# Tuning a minibinder against an Rrf2 family regulator

The target, an Oscillospiraceae Rrf2 family transcriptional regulator (possibly just one domain): MTWTVFYFFQKYDHDGLVRECHSGYRDRGVGIVQFSTTSDYAIRTVLYLALNSGSCATANEVEKAMGVPSLYLNKVTKKLKQSGILETVRGNGGGYRLIKDPQQISLYDILSLTEQSMEINGCLENESFCSRHAAATCPVRKVYTRINSALAAALKETTIFQLMEDAAGDE

The starting 70-residue minibinder: DIVEETKQRLLKILPKYKTQKEIGKAFWDLADKMSDNEIIELAMSLYMETKESQPLIGETALEIYYVMNN

This is the structural model for those sequences.
């Protein structure tokens, strides 16, 4: 159980360079197919705040209602605050309050804050990743561009307000 | 160096806290203006300094490091 953590930090100490796990690991096309844990908790947090509009929600309320662990909630709320989606409220009635209109918050907006990349493949991020040296004429890259654009469009069309409506219509 | 400065402040205030949740809150409050890369560096540096002497702080820092990578 502790061996994986020990091995990881031994490698980090030995190399002195790895603040990420391994060179090249961050390149998962699988990543956008399966959104990160941070992204999932960010979406849950924003949805809860939207459903609780008109008042602020404490950290405990969000954690309990949406199953968001406290250390993830801290990370998520920092990102959402910096982007202008929510604000923190101090005092005994303190917590978090949504400040952006749910109709103006898309899934794309949230995912772009929490995902390392919105591109489905490395060749879309940098043409030099193409091992054929033919990114401009590659038929596969052209398909990936089209698919990525369609995915981005779908995410931009899906708003927090629509999720609120779906939740209300779930009878 | 904001990472080293923040670490020294955390080392002074964190020992009074008795739960991971309190330690995490204090960490994130001081890290409010830091970049993701700075937070990752801070979490690792804090873990390495506290892992043996103050295990609760070390375990919390390690968990924050994990959270930043997921």
């Amino acid at each position: 159980m502790t061996w994986t953590v020990f091995y990881f930090f031994q490698k980090y100490d030995h190399d002195g360079l790895v603040r990420e796990c391994h060179s090249g690991y961050r390149d998962r096309g699988v990543g956008i197919v399966q959104f990160s844990t941070t992204s999932d908790y960010a979406i849950r947090t924003v949805l809860y705040l939207a459903l609780n509009s008109g008042s602020c929600a404490t950290a405990n309320e969000v954690e309990k209602a949406m199953g968001v662990p406290s250390l993830y909630l801290n990370k998520v709320t920092k990102k959402l605050k910096q982007s202008g989606i929510l604000e923190t409220v101090r005092g005994n009635g303190g917590g978090y309050r949504l400040i952006k209109d749910p109709q103006q918050i898309s899934l794309y907006d949230i995912l772009s804050l929490t995902e390392q990349s919105m591109e489905i493949n490395g060749c879309l991020e940098n043409e030099s990743f193409c091992s054929r040296h033919a990114a401009a004429t590659c038929p596969v890259r052209k398909v990936y561009t089209r698919i990525n654009s369609a995915l981005a469009a779908a995410l931009k069309e899906t708003t927090i307000f629509q999720l609120m409506e779906d939740a209300a219509g779930d009878e | 160096d904001i990472v080293e400065e923040t670490k020294q402040r955390l080392l002074k205030i964190l020992p009074k806290y008795k739960t991971q949740k309190e330690i995490g809150k204090a960490f994130w409050d001081l890290a409010d203006k830091m970049s993701d890369n700075e937070i990752i560096e801070l979490a690792m540096s804090l873990y390495m300094e506290t892992k043996e002497s103050q295990p609760l702080i070390g375990e919390t820092a390690l968990e924050i490091y994990y959270v930043m990578n997921n």

The site centers on a helical stretch of the target, running from Ser70, Leu71 and Tyr72 to a cluster of lysines. Binder helix 4 covers target Leu71 with Glu63, Ile64 and Val67, while Trp28 on helix 2 lies against target Asn74, Lys75 and Lys78. Around them, binder Lys21, Asp32 and Asp36 form salt bridges with target Glu63, Lys81 and Lys79, respectively. The binder's terminal Asn70 hydrogen-bonds to target Thr37 and Thr38.

Nothing here has been measured: every structure and outcome is a prediction. Each design is built from and compared with the current lead, initially the starting sequence.

## Helix 2 and the lysine cluster

With G24H + D32Y, predicted affinity falls sharply. Binder Gly24 in helix 2 only grazes target Leu71 and Asn74, and loop residue Asp32 pairs with target Lys81. The mutant cannot be placed reliably. Histidine may crowd a close approach and tyrosine gives up a charge, but their effects cannot be separated.

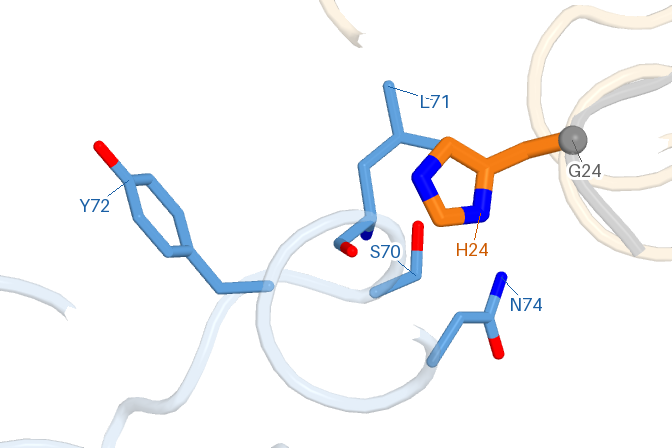
G24H overlaid on the earlier pose, with the old residue gray, the new side chain orange, and target Ser70, Leu71, Tyr72 and Asn74 blue. Only one of the repeated predictions is pictured each time, with dashes for its possible hydrogen bonds; the description keeps to bonds found in a majority of the models.

W28Y + M68E is a better predicted binder and becomes the current lead. Binder Tyr28 keeps tryptophan's contacts with target Asn74 and Lys75, though not Lys78 in this model. Glu68 in helix 4 rests against target Lys75 as methionine does. The binder shifts, its Asp32 gaining a backbone hydrogen bond to target Gln82 and its Tyr65 leaving target Phe8. An acid plausibly suits this positive surface, but Glu68 shows no salt bridge, and either mutation could be responsible.

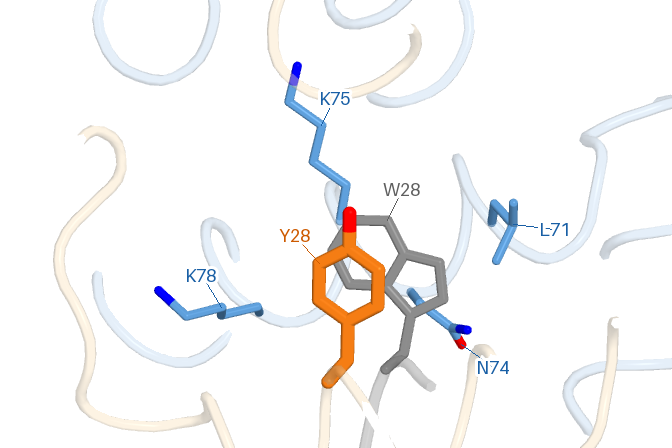
W28Y beside target Leu71, Asn74, Lys75 and Lys78.

D32E + M34L leaves predicted affinity about level and is not adopted. Despite a shifted pose, the loop after helix 2 keeps its interactions: position 32 with target Lys81 and Gln82, and position 34 through a backbone hydrogen bond to target Lys78. Both swaps preserve side-chain character, which may explain the tolerance.

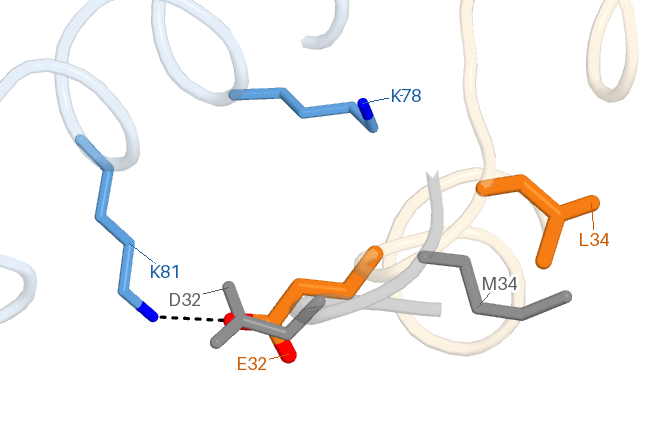
D32E + M34L with target Lys78 and Lys81.

Y28P + I39Y is computed to be strongly unfavorable. In the current lead, Tyr28 meets target Asn74 and Lys75, and Ile39 in helix 3 leans on target Lys78. No dependable complex emerges for the mutant. Proline could disrupt helix 2, and a rigid ring may fit badly at 39.

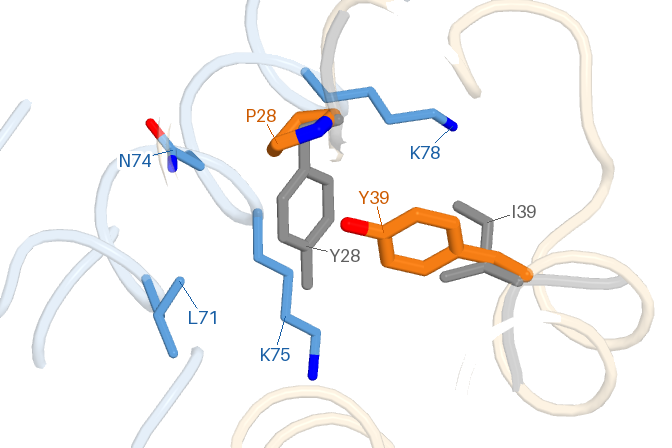
Y28P + I39Y superimposed on the earlier pose, near target Asn74, Lys75 and Lys78.

Y28F + I64R is far inferior by the score. The binder loses the hydroxyl of Tyr28, next to target Asn74 and Lys75, and gains a charge in helix 4 where Ile64 touches target Leu71. Its placement becomes uncertain. Arginine against leucine is a plausible cost, although the hydroxyl may matter too.

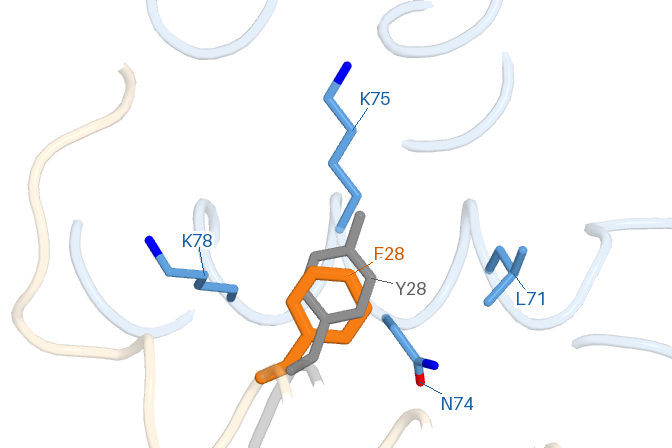
Y28F on the earlier pose, with target Leu71, Asn74, Lys75 and Lys78.

## Helix 4 and the C-terminus

V67M + N70M gives a much poorer predicted binder. Like valine, binder Met67 contacts target Leu71, Tyr72 and Lys75 and has a backbone hydrogen bond to that lysine. The pose moves, however, and Met70 merely brushes target Tyr72 and Gln116, without asparagine's bonds to target Thr37 and Thr38. Losing this anchor may account for the drop.

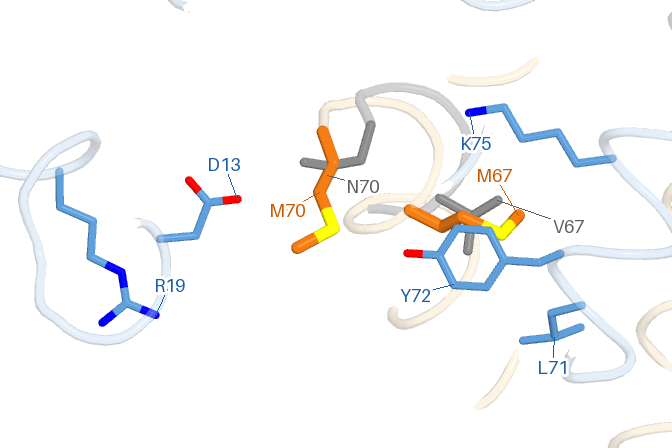
V67M + N70M among target Asp13, Arg19, Leu71, Tyr72 and Lys75.

Predicted affinity falls steeply with K21E + N70Q. Binder Lys21 in helix 2 pairs with target Glu63, hydrogen-bonds to Asn60 and touches Ser70; glutamate instead puts negative charge beside that same Glu63. In the shifted complex, binder Gln70 lies against target Tyr72, and the bonds to Thr37 and Thr38 are gone. Both repulsion and the released terminus could contribute.

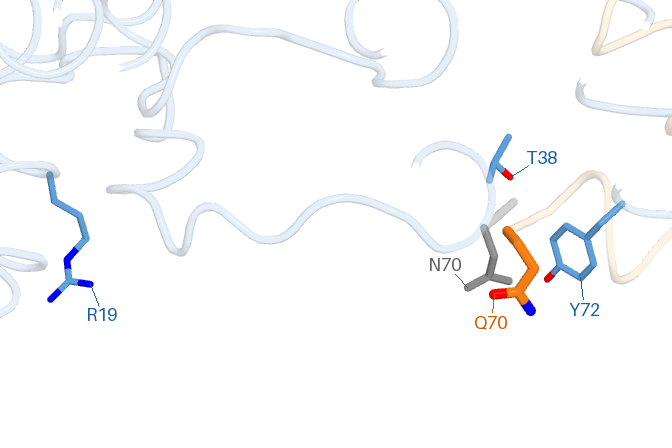
N70Q with target Arg19, Thr38 and Tyr72.

E63Q + V67G is computed to be highly unfavorable. Binder Glu63 and Val67 both touch target Leu71 in the current lead, but the mutant has no trustworthy pose. Glycine removes the side chain that also reaches target Tyr72 and Lys75, and it may loosen the helix. The effect of neutralizing position 63 is unresolved.

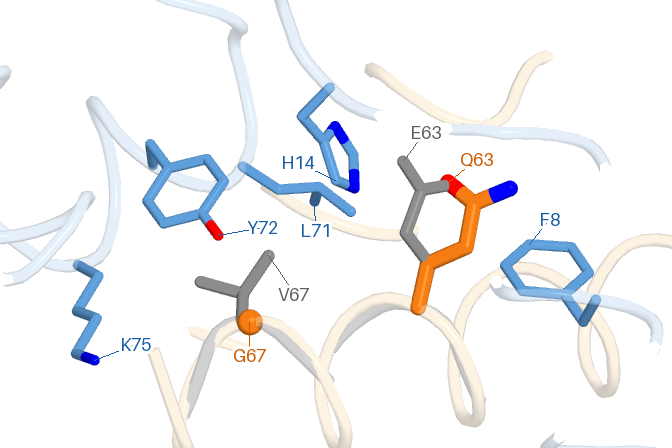
E63Q + V67G laid over the earlier pose, near target Phe8, His14, Leu71, Tyr72 and Lys75.

By the score, L62F + V67I is greatly inferior. Binder position 62 has no stable target contact before or after, and Ile67 preserves valine's interactions. Elsewhere, binder Gln20 and Thr60 pick up target Leu71, while Asn70 loses its bonds to target Thr37 and Thr38. The added packing apparently does not compensate for the freed terminus.

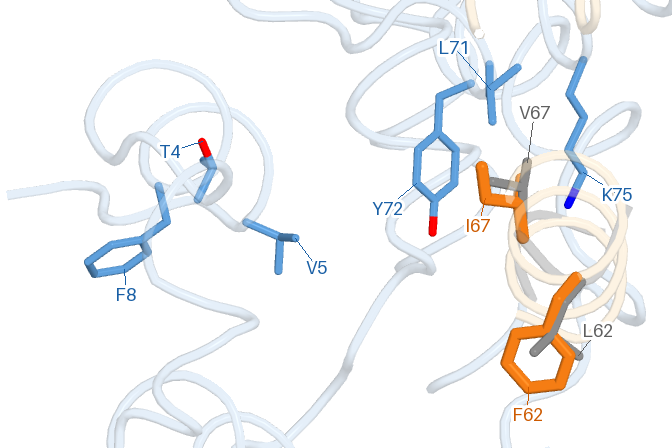
L62F + V67I with target Val5, Phe8, Leu71, Tyr72 and Lys75.

Y28S + V67K makes a far poorer predicted binder, with no reliable placement. Binder Tyr28 and Val67 both lie against target Lys75 in the current lead. Serine probably leaves a gap there, while lysine brings positive charge toward an already positive patch.

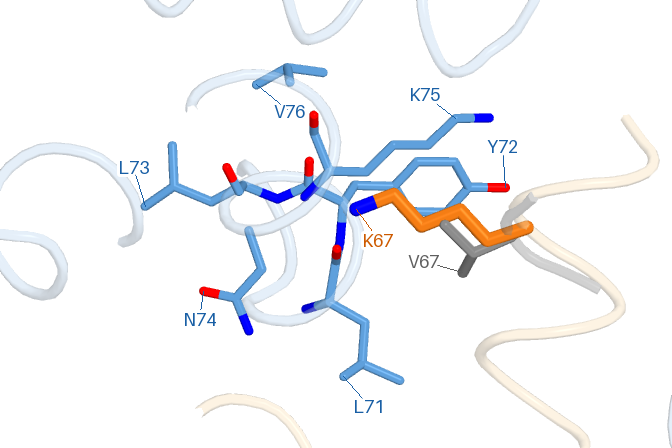
V67K overlaid on the earlier pose, beside target Leu71 through Val76.

## The loop and helix 3

With M34L + I39M, predicted affinity rises, and both mutations join the current lead. Binder Leu34 retains the backbone hydrogen bond to target Lys78, and Met39 sits against that lysine as isoleucine does. Flexible methionine might follow the lysine's hydrocarbon stem more closely, but the unchanged contacts do not explain the gain, and neither mutation is tested alone.

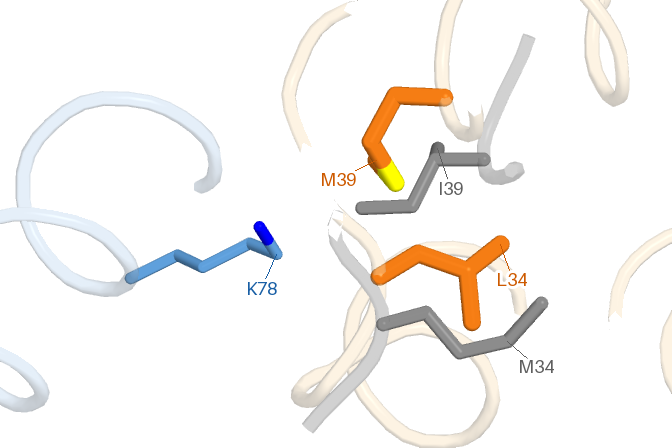
M34L + I39M around target Lys78.

D32E + A43S is about equal by the score, so the current lead stays. In that lead's model, Asp32 has only its backbone hydrogen bond to target Gln82. Glu32 keeps it and adds a salt bridge to target Lys81 as the pose adjusts. Position 43 in helix 3 makes no lasting target contact either way. The bridge may be worth little because water competes for both charges.

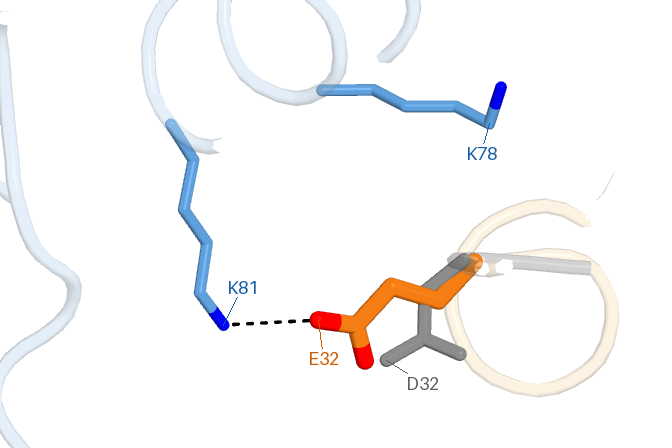
D32E beside target Lys78 and Lys81.

## Contact residues and their neighbors in helices 3 and 4

Y66R + E68D is computed to be very unfavorable. Neither residue at binder position 66 holds a target contact, while the shorter Asp68 hardly reaches target Lys75, against which glutamate rests. The binder shifts, and its Asn70 gains a hydrogen bond to target Tyr72. Reach may matter at 68, though Arg66 could hurt indirectly.

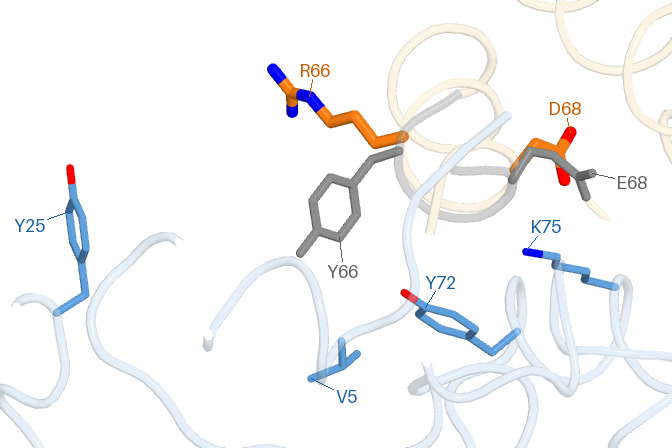
Y66R + E68D with target Val5, Tyr25, Tyr72 and Lys75.

Predicted affinity falls with Y66F + V67I. Binder position 66 still lacks a persistent partner, Ile67 keeps valine's contacts, and Gln20 meets target Leu71 in a shifted pose. These contacts offer no clear cause. Both designs containing Ile67 fare worse, hinting that space there is tight.

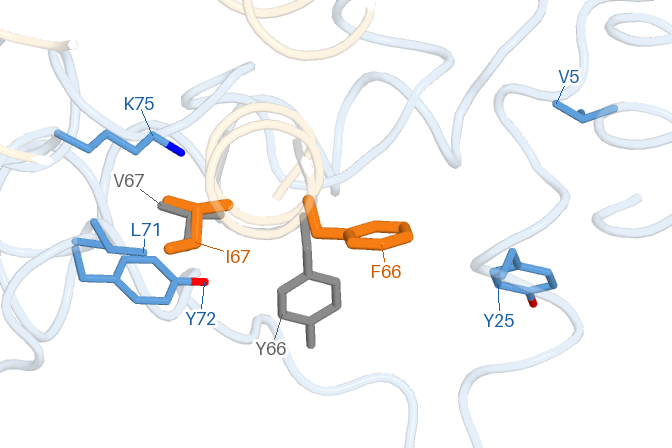
Y66F + V67I near target Val5, Tyr25, Leu71, Tyr72 and Lys75.

L34V + K51L is a much poorer predicted binder. In the current lead, loop residue Leu34 has its backbone bond to target Lys78, and Lys51 in helix 3 has no regular target partner. The mutant yields no convincing complex. Branched valine might distort the loop, or Leu51 might disturb the fold.

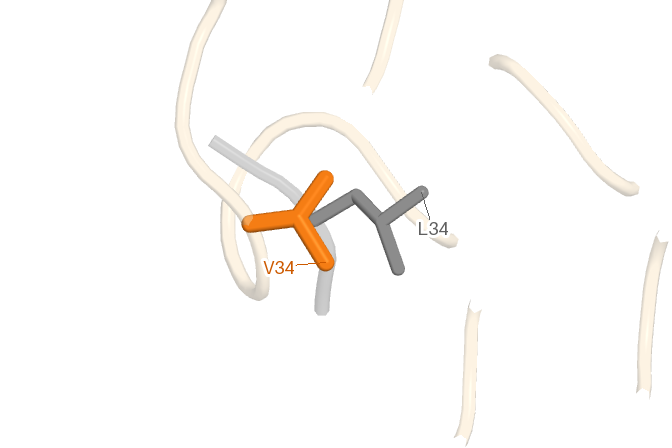
L34V on the earlier pose, with no target residue near enough to draw.

E59Q + I64Y comes out far inferior by the score. In binder helix 4, position 59 has no consistent target contact in either form, and Tyr64 touches target Leu71 just as isoleucine does. The contacts leave the loss unexplained, though both tyrosine and the earlier arginine may be too large at 64.

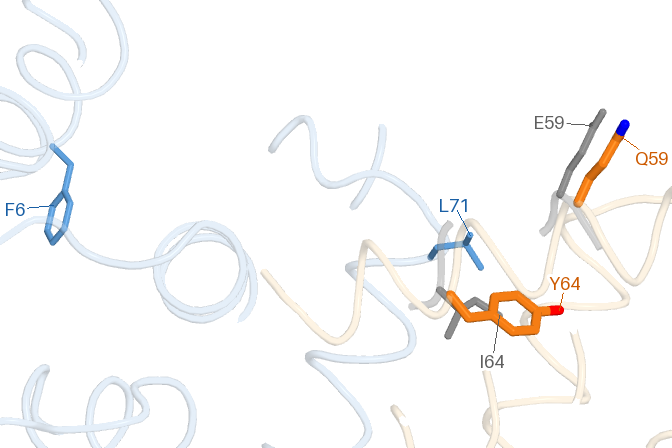
E59Q + I64Y with target Phe6 and Leu71.

## The whole interface

The best design carries W28Y + M34L + I39M + M68E. It is a far better predicted binder than the start, with a confidently modelled interface in which Tyr28 also reaches target Lys78.

Its sequence: DIVEETKQRLLKILPKYKTQKEIGKAFYDLADKLSDNEMIELAMSLYMETKESQPLIGETALEIYYVENN

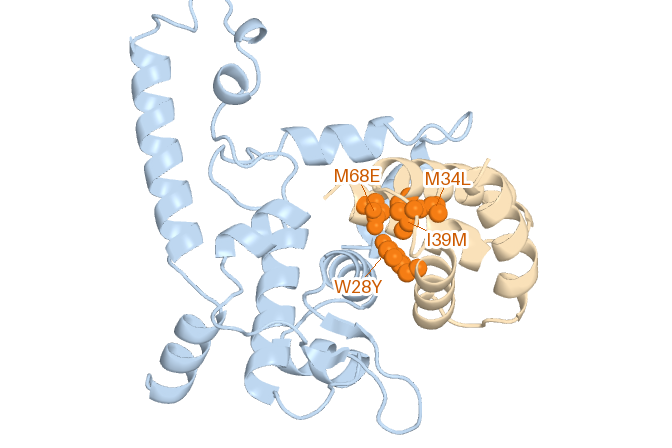
The final complex, with the target pale blue, the binder pale orange and the mutated side chains as orange spheres.

At the center of this site, the predictions favor compact aliphatic binder residues: Ile64 on target Leu71, and Val67 among target Leu71, Tyr72 and Lys75. Along the target's Lys75 and Lys78, they favor tyrosine at 28, leucine at 34 together with methionine at 39, and a long acidic side chain at 68.

Around the rim, the favored designs keep complementary charges, with binder Lys21 facing target Glu63 and binder Asp36 facing target Lys79. Either acid appears acceptable at 32. They also keep binder Asn70 bonded to target Thr37 and Thr38, and predicted affinity falls sharply whenever a modelled pose loses that link.

The predictions argue against proline or serine at 28, larger or positive residues at 64 and 67, glycine at 67, and an acid at 21. Because the mutations come in pairs, each of these single-position preferences remains an inference.